# Design review: an antibody Fv against a Peptoniphilus DUF1659 domain-containing protein

Target sequence: MAVNVNDKKIMLKTVTSNTNPDGTVKKRSITVRNIDNNATNDSLYALSKGVGSLVDGSLASSSKITEEVFEEQA

Starting Fv, with heavy (H:) and light (L:) chains each numbered sequentially: VH: QVQLVQSGAEVKKPGASVKVSCKAFGYKGIFSIDHWVRQAPGQGLEWVGWILLDEDDTRYAQKFQGRVTMTRDTSISTAYMELSRLRSDDTAVYYCARFEVGPIYISVSWGQGTMVTVSS VL: DIQMTQSPSSVSASVGDRVTIACQASQYISSHLNWYQQRPGKAPQLLIYAATNLLSGVPSRFSGSGSGTDFTLTINSLQPEDFATYYCQQKLSPPYTFGGGTKLEIK

All structures and binding outcomes described here are computed predictions, not measurements.

## 1. H:I106L/L:Y28V

H:I106L/L:Y28V scores level with the starting Fv, which remains the parent. H:I106 rests on G50 and L54 of the target (whose residues carry no prefix), while L:Y28 has no consistent contact. The design cannot be placed reliably on the target, so what the new side chains touch is unknown.

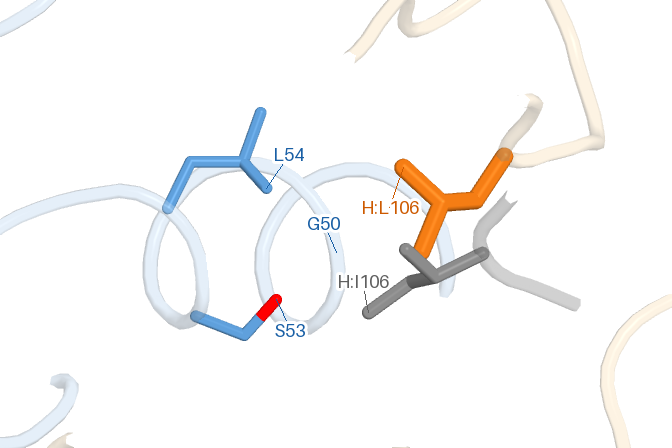
H:I106L beside G50, S53 and L54, with the old side chain gray, the new one orange and target residues blue. Only one of the repeated predictions is pictured each time, with dashes for its possible hydrogen bonds; the description keeps to bonds found in a majority of the models.

## 2. H:D54N

H:D54N is predicted to be harmless, and the parent stands. Neither aspartate nor asparagine engages the target steadily, suggesting that this CDR-H2 charge matters little. Elsewhere, H:I106 loses contact with G50 at no evident cost.

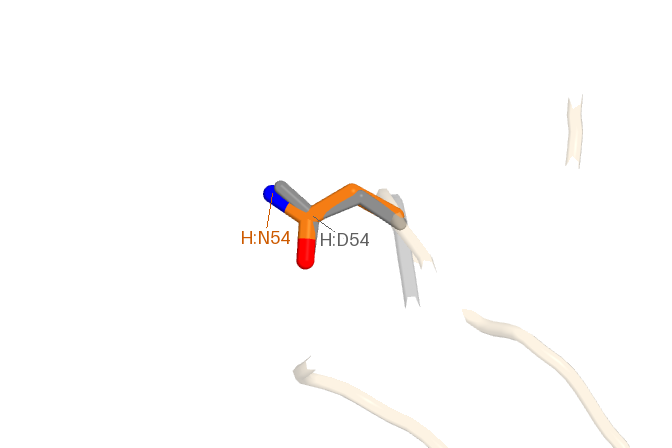
H:D54N, with the old binder overlaid on the new pose and no target residue near enough to show.

## 3. H:I30L

With H:I30L, predicted affinity is essentially unchanged, and isoleucine stays. In CDR-H1 it only grazes V32, I35 and L47, whereas leucine settles against L47. Trading several glancing hydrophobic contacts for a firmer one appears to be an even exchange.

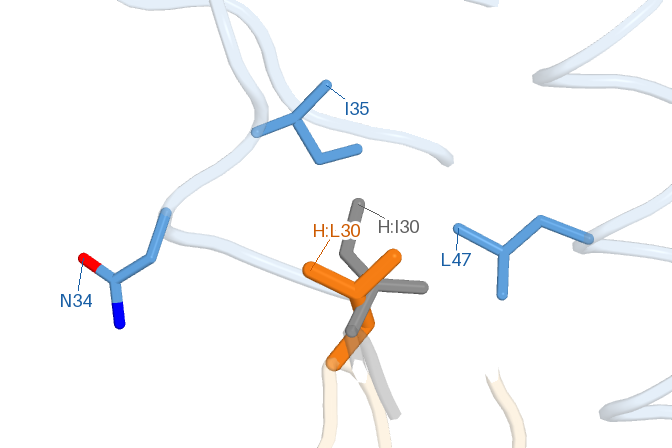
H:I30L near target N34, I35 and L47.

## 4. H:F31M/L:H32P

H:F31M/L:H32P ranks alongside the parent and is not kept. The H:F31 ring lies on a hydrophobic patch formed by target I30, V32 and V51, and L:H32 just brushes G57. No dependable pose emerges for the design, so the tie does not show that methionine takes over the ring's contacts.

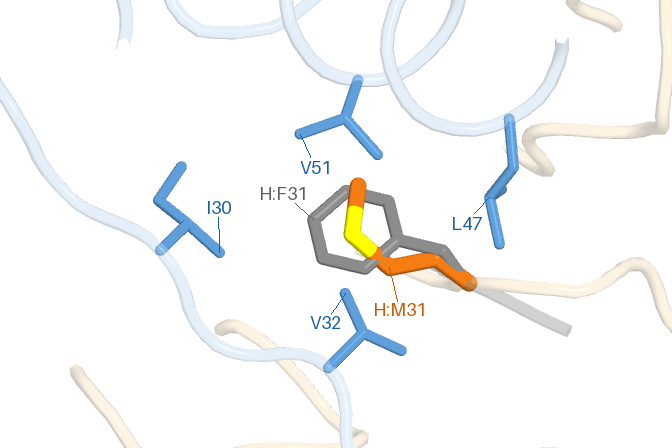
H:F31M overlaid on the earlier design's pose, with target I30, V32, L47 and V51.

## 5. L:Y96R

L:Y96R is predicted to improve binding, and this design becomes the parent. The CDR-L3 tyrosine hardly reaches D56. Arginine forms a salt bridge with it and hydrogen-bonds to the L54 backbone, so a long, positive donor seems to suit this spot where a helix gives way to an acidic loop.

L:K91 also rearranges, exchanging its hydrogen bond to the L54 backbone for bonds to the G52 and V55 backbones and leaning on S53. This may contribute to the gain.

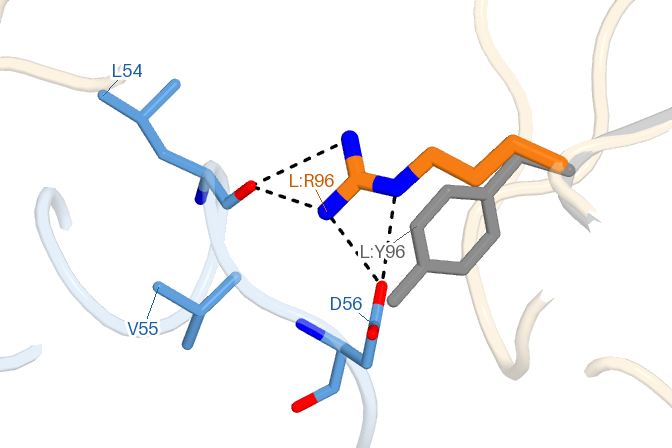
L:Y96R with target L54, V55 and D56, the old binder overlaid on the new pose.

## 6. H:V101W/H:P103I

H:V101W/H:P103I scores below the parent and is dropped. In CDR-H3, valine contacts L47, G50 and L54, while tryptophan retains only L47 and G50. Neither residue at H:103 makes a steady contact. H:I33 also loses L54, although H:E55 gains a hydrogen bond to the T31 backbone. The bulky indole may disturb packing around L54, but the two changes cannot be separated.

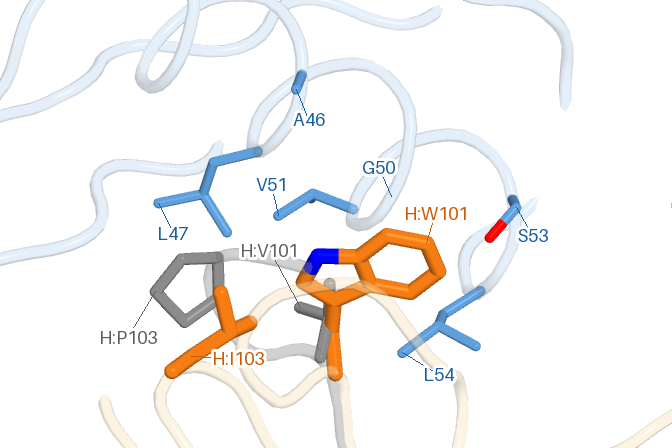
H:V101W/H:P103I with target residues including L47, G50 and L54.

## 7. L:H32Y

Predicted affinity decreases with L:H32Y, so the parent stands. In that parent, the CDR-L1 histidine lies against S58 and hydrogen-bonds to it. Tyrosine may be too long to preserve this arrangement, though its pose is too uncertain to confirm that.

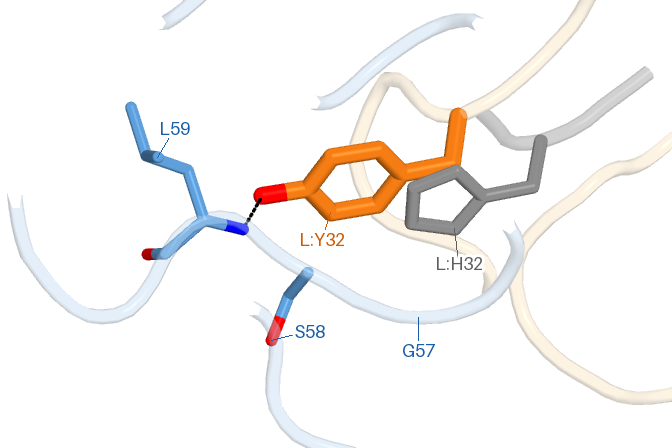
L:H32Y beside target G57, S58 and L59.

## 8. L:K91N

L:K91N is predicted to be harmful and is rejected. Lysine donates hydrogen bonds to the G52 and V55 backbones and rests against S53. The shorter, neutral asparagine probably cannot span the same sites, but the design has no trustworthy pose in which to check.

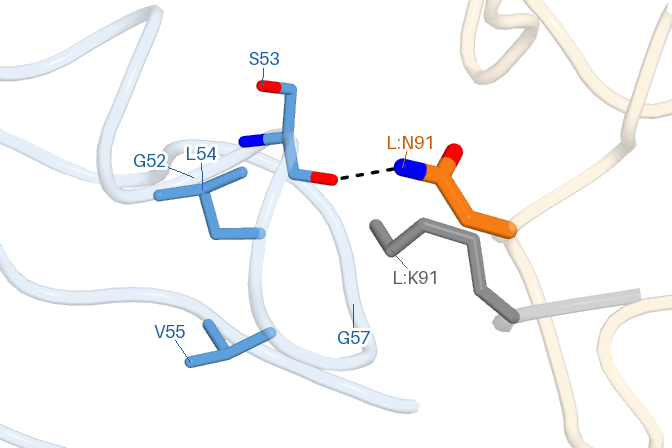
L:K91N with target G52, S53, L54, V55 and G57.

## 9. H:V101A

H:V101A ranks higher than the parent and is carried forward with L:Y96R. Alanine keeps valine's contacts with G50 and L54 and gives up L47. A small side chain might let CDR-H3 sit more comfortably against the helix at G50, but no new contact accounts for the gain.

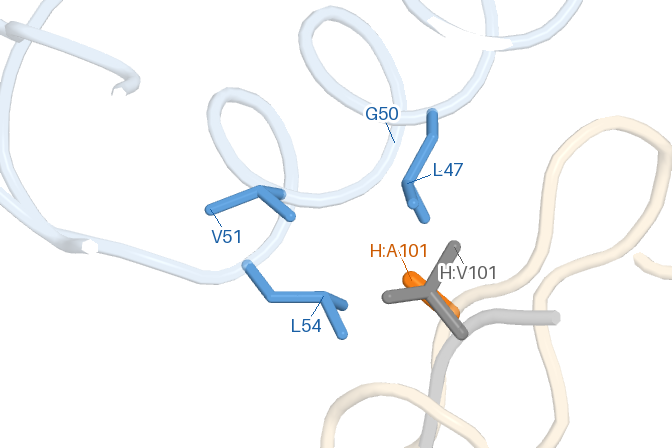
H:V101A facing target L47, G50, V51 and L54.

## 10. L:L92I

L:L92I makes no appreciable difference to the ranking and is not adopted. Leucine's packing against N18 gives way to a hydrogen bond from the isoleucine backbone to N18. The main-chain bond with G57 survives, so this position may depend more on its backbone than on side-chain branching.

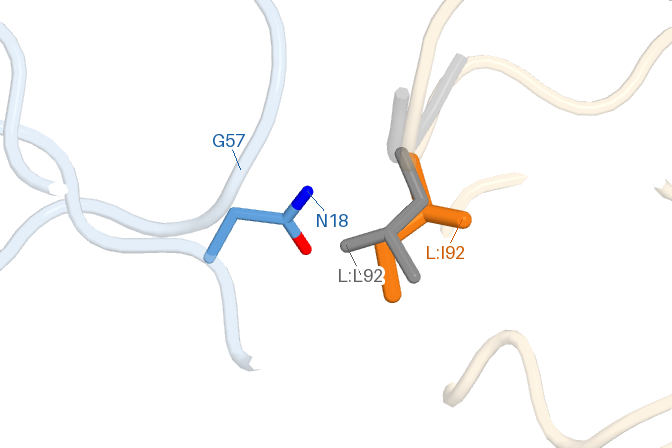
L:L92I beside target N18 and G57.

## 11. H:I106L

Made alone on the current parent, H:I106L is predicted to impair binding, and isoleucine stays. Leucine keeps L54 but loses G50, suggesting a poorer fit to the helix. That explanation is tentative: design 2 loses the same contact without penalty, and design 1 ties while carrying this change with L:Y28V on an earlier parent. The cost seems to depend on context.

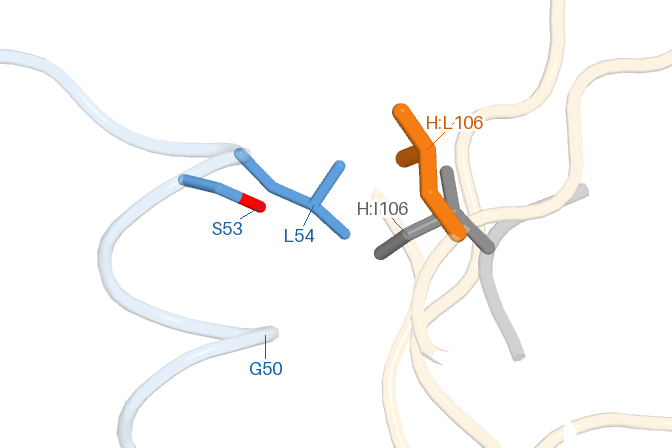
H:I106L against target G50, S53 and L54.

## 12. H:P103V

H:P103V scores about the same as the parent, which is retained. Proline touches S43 in this parent, and valine does likewise. The proline ring is apparently unnecessary for that contact.

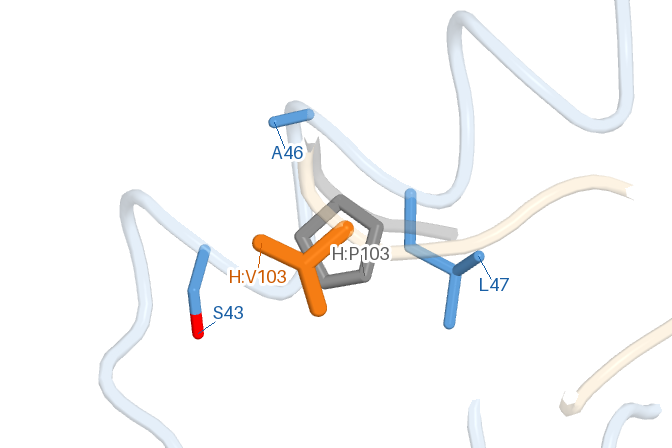
H:P103V near target S43, A46 and L47.

## 13. H:A101T

Predicted affinity holds steady with H:A101T, and alanine stays. Threonine adds V51 to the G50 and L54 contacts, and H:I30 comes to rest on L47, without net benefit. Because threonine is close to valine in size yet matches alanine, bulk alone cannot explain design 9.

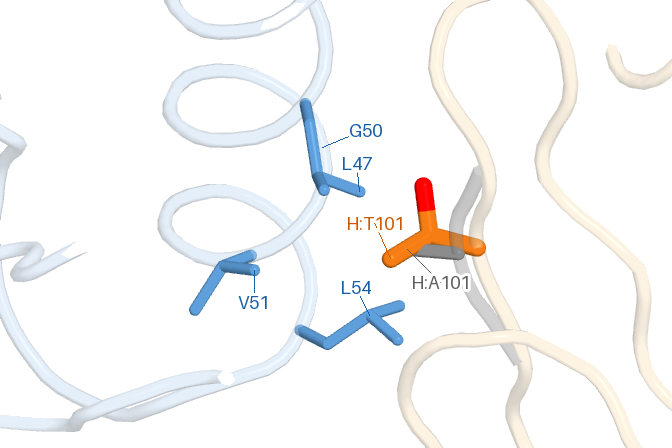
H:A101T facing target L47, G50, V51 and L54.

## 14. H:E55Y

H:E55Y is predicted to be neither helpful nor harmful and is left out. Glutamate only skims T31, whereas tyrosine lies against target I30 and T31 and hydrogen-bonds to the T31 backbone. The contacts do not explain why this fuller engagement brings no gain.

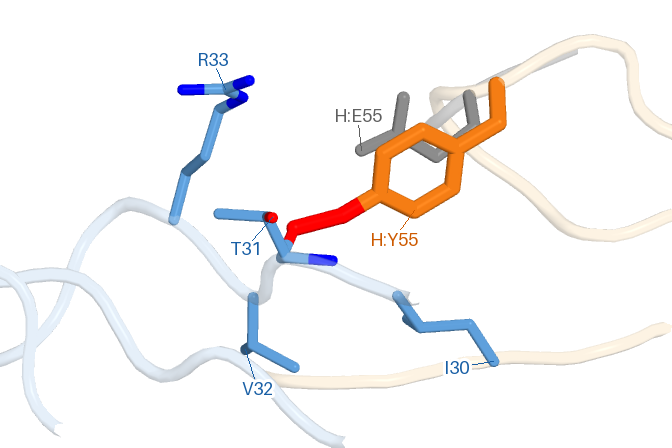
H:E55Y alongside target I30, T31, V32 and R33.

## 15. H:D34V/H:P103Y

H:D34V/H:P103Y ranks level with the parent and does not replace it. Neither residue at H:34 engages the target consistently. At H:103, tyrosine keeps S43, adds A39 and L47, and hydrogen-bonds to the D36 backbone. Meanwhile H:I30 gains L47 and H:A101 loses L54. That loss, or H:D34V itself, might offset the added packing.

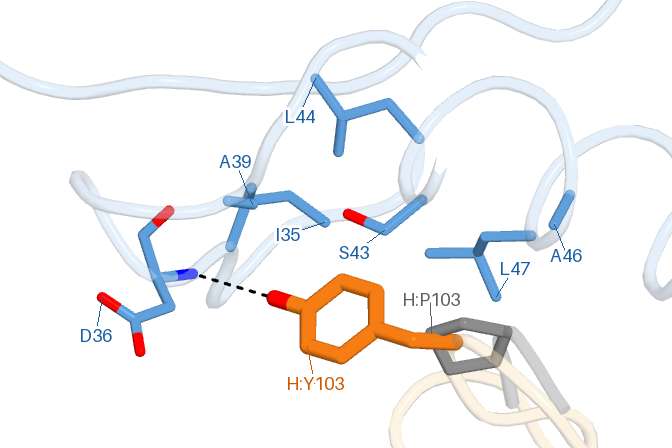
H:P103Y with target residues including D36, A39, S43 and L47.

## 16. H:G102S/L:H32N

H:G102S/L:H32N scores above the parent, and both changes are kept. Asparagine preserves histidine's hydrogen bond to S58 while its packing shifts from S58 to G57. At H:102, glycine grazes L47, and serine only brushes A46 and L47.

Elsewhere, H:A101 gains V51, H:P103 gains L47 and L:Q27 gains P21. Serine could reshape CDR-H3, and the compact amide could fit the target better, but neither change is tested alone.

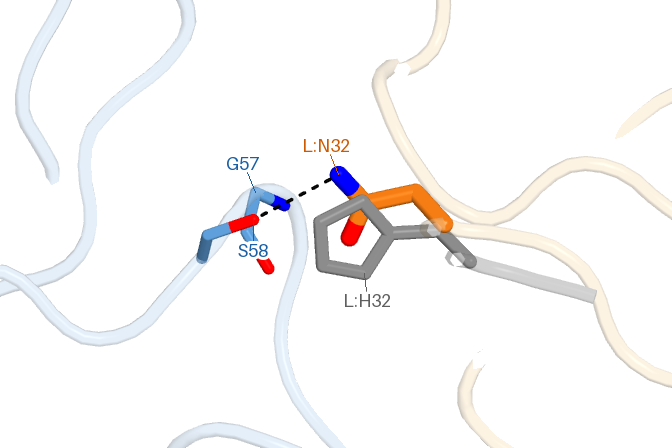
L:H32N beside target G57 and S58.

## The resulting Fv

Design 16 is the best overall, carrying H:V101A/H:G102S/L:H32N/L:Y96R. It ranks far higher than the starting Fv, and its interface is predicted with moderate confidence.

Final sequence: VH: QVQLVQSGAEVKKPGASVKVSCKAFGYKGIFSIDHWVRQAPGQGLEWVGWILLDEDDTRYAQKFQGRVTMTRDTSISTAYMELSRLRSDDTAVYYCARFEASPIYISVSWGQGTMVTVSS VL: DIQMTQSPSSVSASVGDRVTIACQASQYISSNLNWYQQRPGKAPQLLIYAATNLLSGVPSRFSGSGSGTDFTLTINSLQPEDFATYYCQQKLSPPRTFGGGTKLEIK

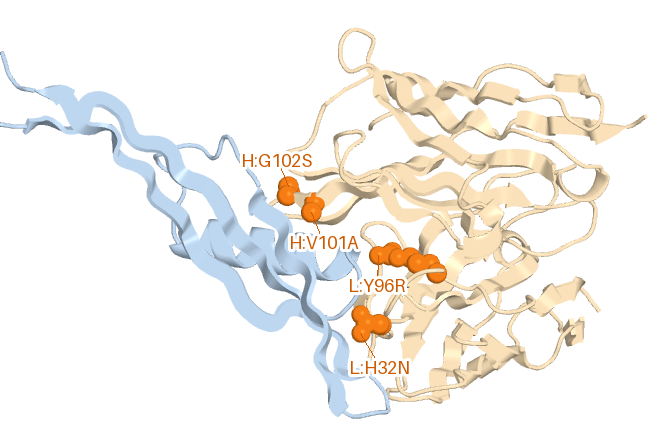
The whole final complex, with the target pale blue, the binder pale orange and side chains that differ from the start as orange spheres.

## What this target wants from a binder

The predictions favor hydrophobic cover for the helix around G50, V51 and L54. H:F31, H:I33, H:F99 and H:I106 converge on L54, with H:F31 also reaching target I30 and V32, although their individual contributions are mostly untested. Alanine or threonine suits H:101, and isoleucine is the safer choice at H:106.

Where the helix ends, the favored chemistry is polar and positive. L:K91 bonds to the G52, V55 and G57 backbones, and L:R96 links the L54 backbone with D56. L:92 pairs its main chain with G57 as either leucine or isoleucine, and a compact hydrogen-bonding residue at L:32 meets S58. At R28, H:W50 supplies packing and H:D57 a salt bridge, while the nearby like charge of H:R59 remains untested.

The predictions argue against asparagine at L:91, tyrosine at L:32, leucine at H:106 in the improved background, and the H:V101W/H:P103I pair. Extra contact alone is a poor guide, since the designs with tyrosine at H:55 or H:103 touch more of the target at those positions without ranking higher.